A binder for this carbonic anhydrase from Methylococcaceae faces a surface of mixed chemistry, where charged side chains lie close to glycines, prolines and other nonpolar residues. Covering nonpolar groups is generally favorable, but any polar group that is stripped of water needs a new partner, and one small protein has to meet both demands.

The target sequence is: MNQNFTLLACLTIFSQVLNPTEAFAADGHADPHWTYEEQESWGELKDQLYKPPFPYAECGIGQKQSPVNIEPGSTVRVEKIDELQPNYMEIPLSLTNNGHTIRANTSRGKLNFGNNEYDLVQFHFHAPSEHLLNGVAYPLEIHFVNGTADGRMAVLGVLVKAGAHNPAFQEILEQSPKHIGDTSNPPLMIRPARLLPEHTQHFYTYAGSLTTPPCSEGVQWFVLQDILEVSEQQIRDFNSKFYHDNARAEQKLNGRVLDAH

The starting design, an 83-residue minibinder, is: SFESSGEGMTLEEFEEALVEFEDALDLMHQLLAVAEQNLRQDEASPASTEAGIEKVRRRIARHKAIIARVQQDRANVIREFLA

In silico complex, binder last:
């Protein structure tokens, strides 16, 4: 009967990692402030509550870090394809500006891959994209963060380009709080599946990490091959109103080879 | 790094502080080793830029500076306890 306890502990730690302005130790101590401008120094940030006092050391010493440059010509094609199924149903809209991203707080949703079922924990936005495709960054990347009761994590990454207007993204733009630390809970619903491309059957997958402190490894990445469209104006609005440089630089593959489905 | 206001530390507190300094130094040496390996890889790669290599050199210098500060703090704690 420890599975529910493990899931709760995983979700609590995961929330603190992805929302560092709200991550406090039990005694009210805030985790170290970090910025993207100083990302080369994340592994050496000090917090005396930790022993050793480097809570984000994995950002510097980890050998399986994310994001990466995806080179499709260097991938291994998987002949027997497990099906990837993001079942992201309608949820109440709840948006937090945590100083590093706009995060949508979620209450339901599943990601299925083969025999694995993950619960949707949250999704959030990076501008520009964190993953590169043949060395090229896209205007945005969306991360759907998923976890299991036994502590496994998977992130579904969606690259975004300029194209057709996206009404779901428009609602996020209009309802997101501009002030760092604020949460907006308007009486509205959102369907996260509207932030996915129409086809999700083709993807790259690899073992990586969270892309923000503490950069924990053991994350299964799924980066969709199909690209989501939002309008050029929607990209400009996100950049000017919220974030335009909240992306971690690409990390070394260190012998990893991506699978293509 | 430990500083005591007014009163000295107990033997037990001193021994714990030494363990904490050693643990911090071990982790910082791992960070340094990874950065040094990255520098060697970048220097061997035709794809690397001078700007990218200089970023790694600055990272190495920062790690060395932090190691030196932790070593100095440990030396200070030892000196104060033995005085």
């Amino acid at each position: 009967m420890n599975q529910n306890f493990t899931l709760l502990a995983c979700l609590t730690i995961f929330s603190q990692v992805l929302n560092p302005t709200e991550a406090f130790a039990a005694d009210g101590h805030a985790d170290p402030h970090w910025t993207y401008e100083e990302q080369e120094s994340w592994g050496e940030l000090k917090d005396q509550l930790y022993k050793p006092p480097f809570p984000y050391a994995e950002c510097g010493i980890g050998q399986k870090q994310s994001p990466v440059n995806i080179e499709p010509g260097s991938t291994v094609r998987v002949e027997k394809i497990d099906e990837l199924q993001p079942n992201y149903m309608e949820i109440p809209l709840s948006l937090t500006n945590n100083g590093h991203t706009i995060r949508a707080n979620t209450s339901r949703g599943k990601l299925n891959f083969g025999n694995n079922e993950y619960d949707l924990v949250q999704f959030h936005f990076h501008a520009p994209s964190e993953h590169l495709l043949n060395g090229v960054a896209y205007p945005l990347e969306i991360h759907f963060v998923n976890g299991t009761a036994d502590g496994r994590m998977a992130v579904l990454g969606v690259l975004v380009k300029a194209g057709a207007h996206n009404p779901a993204f428009q609602e996020i733009l209009e309802q997101s709080p501009k002030h760092i630390g604020d949460t907006s809970n308007p009486p509205l619903m959102i369907r996260p599946a509207r932030l996915l491309p129409e086809h999700t059957q083709h993807f790259y997958t690899y073992a990586g990490s969270l892309t923000t402190p503490p950069c924990s490894e053991g994350v299964q990445w799924f980066v969709l091959q199909d690209i989501l469209e939002v309008s050029e104006q929607q990209i400009r609005d996100f950049n000017s109103k919220f974030y335009h440089d909240n992306a971690r630089a690409e990390q070394k593959l260190n012998g990893r080879v991506l699978d293509a489905h | 790094s430990f500083e005591s206001s007014g009163e000295g530390m107990t033997l037990e507190e001193f021994e714990e502080a030494l363990v904490e300094f050693e643990d911090a130094l071990d982790l910082m040496h791992q960070l340094l080793a990874v950065a040094e390996q990255n520098l060697r890889q970048d220097e061997a790669s035709p794809a690397s830029t001078e700007a990218g290599i200089e970023k790694v050199r600055r990272r190495i210098a920062r790690h060395k500076a932090i190691i030196a500060r932790v070593q100095q703090d440990r030396a200070n704690v030892i000196r104060e306890f033995l005085a």

All structures and effects on binding described here are computed estimates, and none has been tested by experiment. Each variant is compared with the reference, the best design up to that point, which at first is the starting design.

Were the binder to take on L31D+D42S+H63R, the predicted result would be a loss of binding. Positions 31 and 42 lie in its first helix and 63 in its second. Neither design can be placed reliably on the target, so contacts cannot explain the loss, and the reference stays.

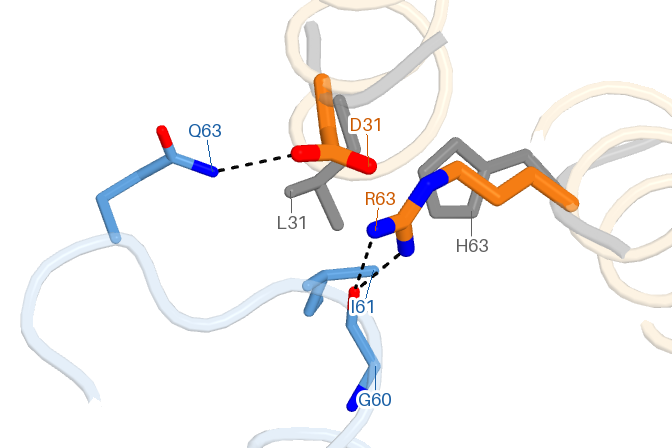
L31D and H63R near target G60, I61 and Q63, with the old binder laid onto the new pose and old side chains gray, new ones orange and target residues blue. The close-ups each come from a single predicted structure, whose polar contacts are dashed; the description keeps to bonds found in a majority of the models.

The E20F variant's engagement with the target likely fades. An acid in the first helix becomes an aromatic ring, but placement is again uncertain before and after, which leaves the cause open. The substitution is set aside.

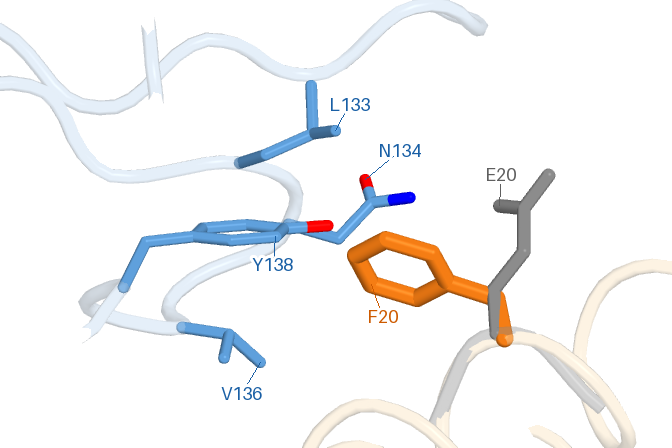
E20F with target L133, N134, V136 and Y138, the old binder overlaid on the new pose.

When you put L27T into the binder, predicted affinity rises sharply. The binder now has a well-defined pose, with T27 of the first helix resting against target P52 and F54. Threonine is shorter than leucine, so it plausibly fits beside these rings and lets the rest of the helix approach. This variant becomes the reference.

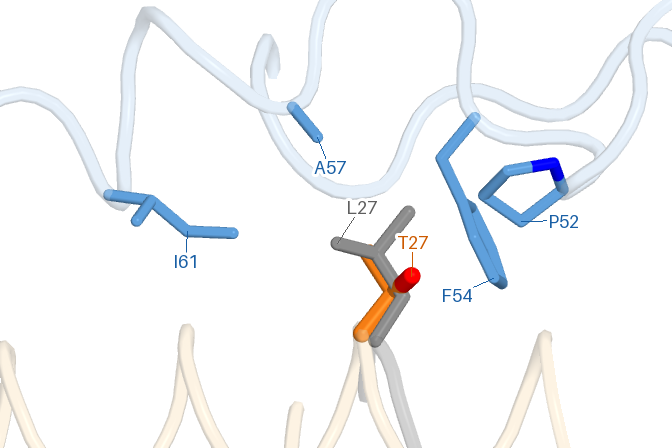
L27T with target P52, F54, A57 and I61.

Were the reference to take on R62Q, we would expect a large loss of binding. R62, in the binder's second helix, forms hydrogen bonds to the target's E40 backbone and to S41, plus a salt bridge to E44. Glutamine is shorter and neutral and probably cannot sustain this network. The pose becomes uncertain, and R62 is kept.

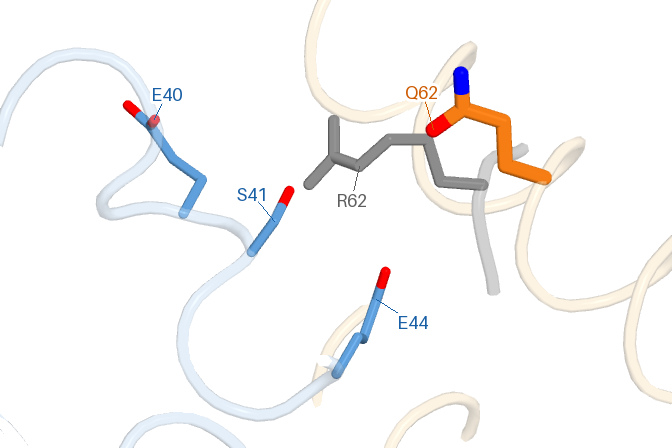
R62Q with target E40, S41 and E44.

The E20F+L31A+R62M variant's modeled engagement fades greatly. In the reference, binder E20 pairs with target K51, binder L31 lies against target G43, G60 and I61, and R62 holds its polar network. The variant removes both charges, shortens the leucine and has no reliable pose. Any of these changes could contribute, and the set is dropped.

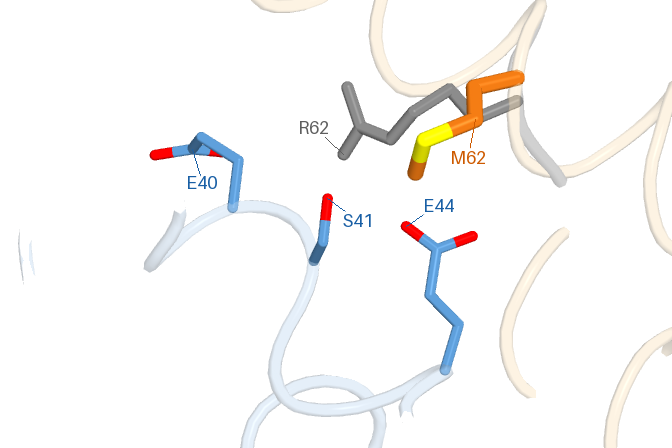
R62M with target E40, S41 and E44, the variant overlaid on the reference pose.

When you put T27R+N38S+R62H into the binder, computed affinity falls steeply. A long cation replaces the threonine beside target P52 and F54, serine shortens a first-helix residue that meets target K252, and histidine lacks the reach and dependable charge of R62. No clear pose remains, the separate effects cannot be resolved, and the reference stands.

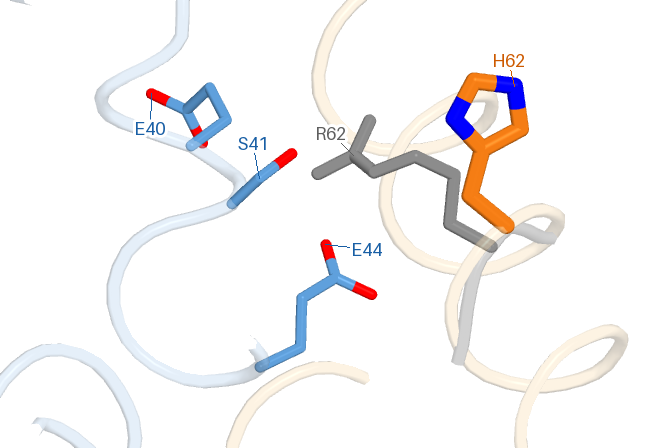
R62H with target E40, S41 and E44, the variant superimposed on the reference pose.

Were the binder to take on H63Q, the predicted result would be much weaker binding. H63, in the second helix, both lies against target E44 and hydrogen bonds to it. Glutamine can also form hydrogen bonds, yet the variant has no settled placement, which suggests that the ring's shape or bonding geometry matters. H63 stays.

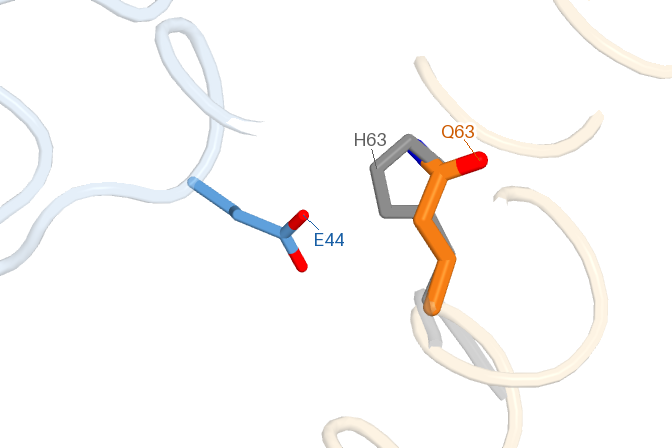
H63Q with target E44, the variant overlaid on the reference pose.

The S1H+Q41F+K55R variant's engagement is expected to fade. Binder S1, in the N-terminal loop, grazes target Q48, whereas histidine finds no lasting partner. In the first helix, F41 settles against target K252, where glutamine only brushes K252 and N254. In the second, R55 loses the contact that lysine makes with target E40. The losses may outweigh the gain, and none of these substitutions is kept.

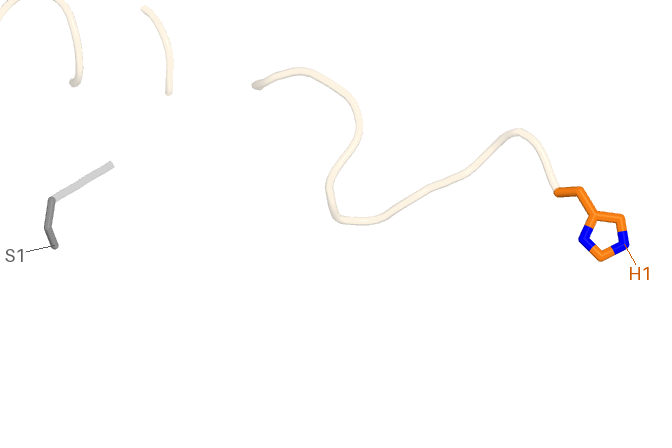
S1H, the old binder overlaid on the new pose, with no target residue near enough to draw.

When you put L31M+N38L+K55L into the binder, predicted affinity drops a long way. The original residues meet the target at its G43, G60 and I61 patch, at K252 and at E40, respectively, while the variant cannot be placed with confidence. Nonpolar side chains may suit those charged neighbors poorly, or methionine may fit the patch worse than leucine. The reference is unchanged.

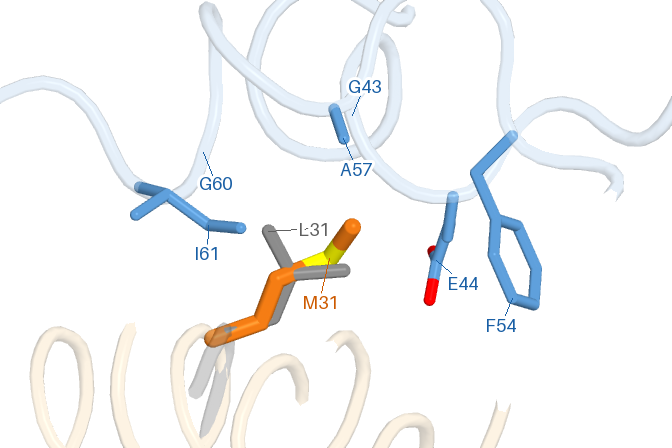
L31M with target G43, E44, F54, A57, G60 and I61.

Were the binder to take on D23E, we would expect essentially no change in binding. D23, in the first helix, skims target P52, and the longer glutamate skims K51 and P52. The charge is conserved and the contact stays light, which fits the neutral outcome. The reference keeps D23.

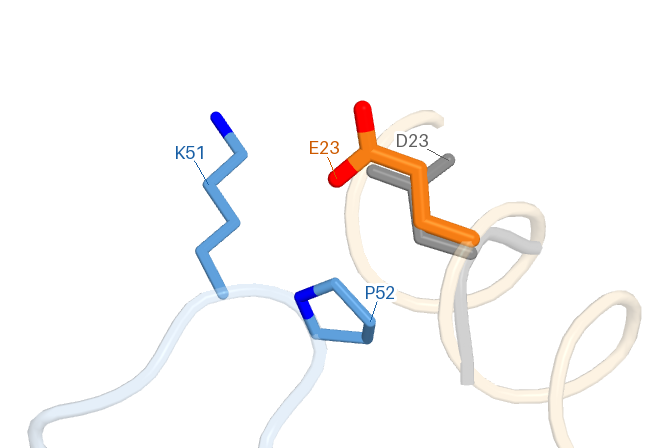
D23E with target K51 and P52.

The E20F+Q30E+R69E variant's modeled engagement intensifies. Binder position 20 trades its salt bridge to target K51 for nonpolar contact with I13, V17 and P53. E30 lies against target I61 as glutamine does, and E69 in the second helix lightly meets target K46, where arginine has no lasting contact. The pose shifts, and binder D23 now rests on target P52.

All three substitutions enter the reference. Burial of the phenylalanine is a tempting explanation, but E20F alone is unfavorable in the starting design. Its effect may depend on T27 or on its companions, or the gain may come from those companions themselves.

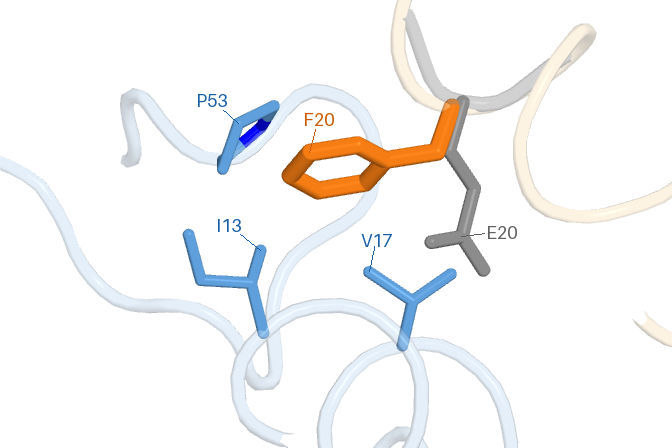
E20F with target I13, V17 and P53, the old binder superimposed on the new pose.

When you put S4I into the binder, computed affinity rises greatly. S4, in the N-terminal loop, has no stable partner, and isoleucine itself only grazes target Q48. However, the pose shifts and binder F2 gains contacts with target K46, Q48 and P53. The benefit is therefore probably indirect, with the branched side chain favoring a loop arrangement that presents F2. This variant becomes the reference.

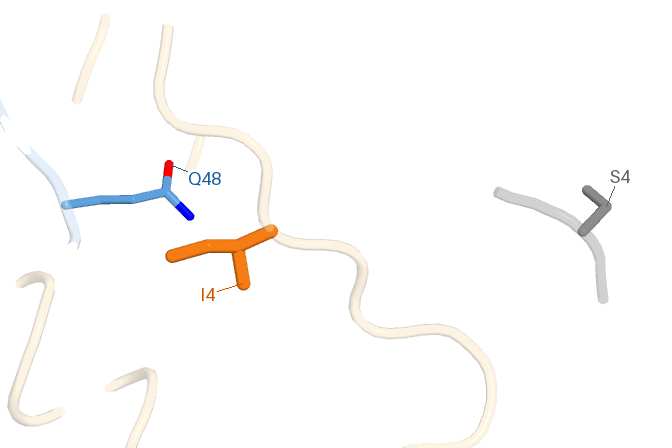
S4I with target Q48, the old binder overlaid on the new pose.

Were the binder to take on A24M, the predicted result would be a large loss of binding. A24, in the first helix, sits against target P53. Methionine reaches both P53 and F54, but the backbone hydrogen bond from binder E3 to target Q48 disappears. The extra bulk may disturb the neighboring loop, so that a local gain in contact costs more elsewhere. A24 is retained.

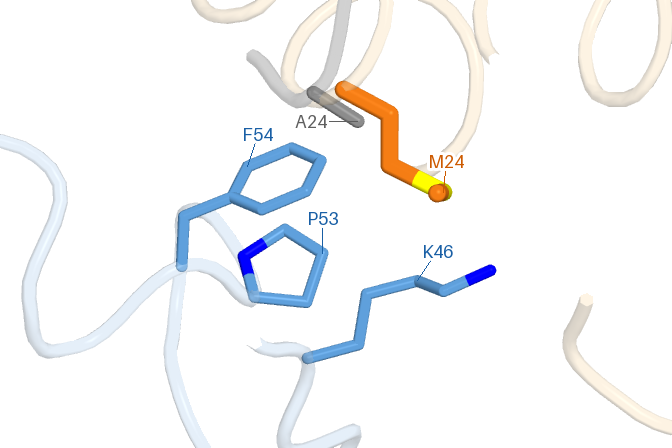
A24M with target K46, P53 and F54.

The L31G variant's engagement is predicted to fade severely. Glycine removes the side chain that covers target G43, G60 and I61, and no dependable pose remains. Both the lost packing and glycine's tendency to destabilize helices could be responsible. L31 stays.

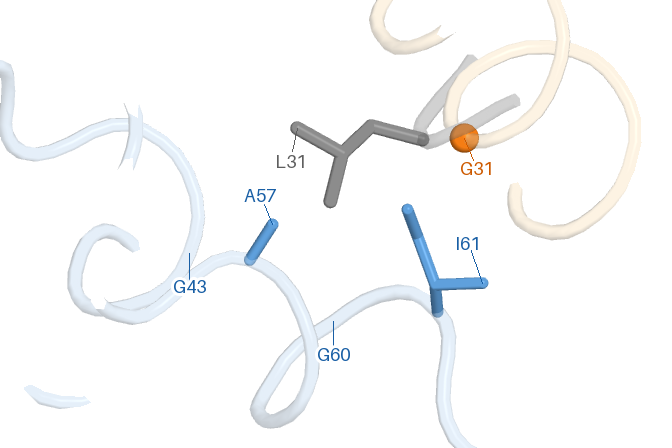
L31G with target G43, A57, G60 and I61, the variant overlaid on the reference pose.

When you put E3S into the binder, expected affinity holds about level. Either residue at this loop position makes the backbone hydrogen bond to target Q48, which probably explains why the side chain matters little. The reference keeps E3.

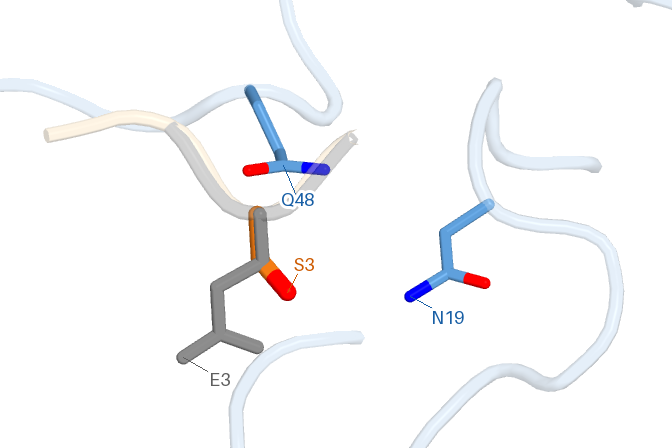
E3S with target N19 and Q48, the old binder superimposed on the new pose.

The best design overall carries S4I+E20F+L27T+Q30E+R69E. It has a confidently modeled interface and is predicted to bind far better than the starting design.

Its sequence is: SFEISGEGMTLEEFEEALVFFEDALDTMHELLAVAEQNLRQDEASPASTEAGIEKVRRRIARHKAIIAEVQQDRANVIREFLA

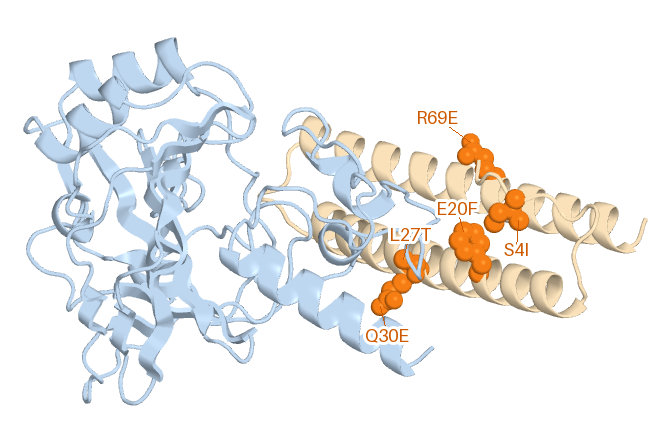
The whole final complex, with the target pale blue, the binder pale orange and the side chains that differ from the start as orange spheres.

For this target, the predictions favor a first helix with closely fitted side chains: small A24 and T27 against the target's P52, P53 and F54, and L31 over its G43, G60 and I61. On the second helix they favor R62 and H63 as polar partners for the target's E40, S41 and E44. Binder K55 and R59 also meet target E40, and binder N38 and D42 meet K252, though none of these is tested alone.

In the binder's N-terminal loop, the predictions favor isoleucine at 4, with aromatic F2 against the target and the backbone of position 3 bonded to target Q48. F20, E30 and E69 are supported only as a group, while position 3 tolerates serine and position 23 glutamate. The changes to avoid are added bulk at 24 or 27, removal of the leucine side chain at 31, and replacement of R62 or H63, even by a residue as polar as glutamine.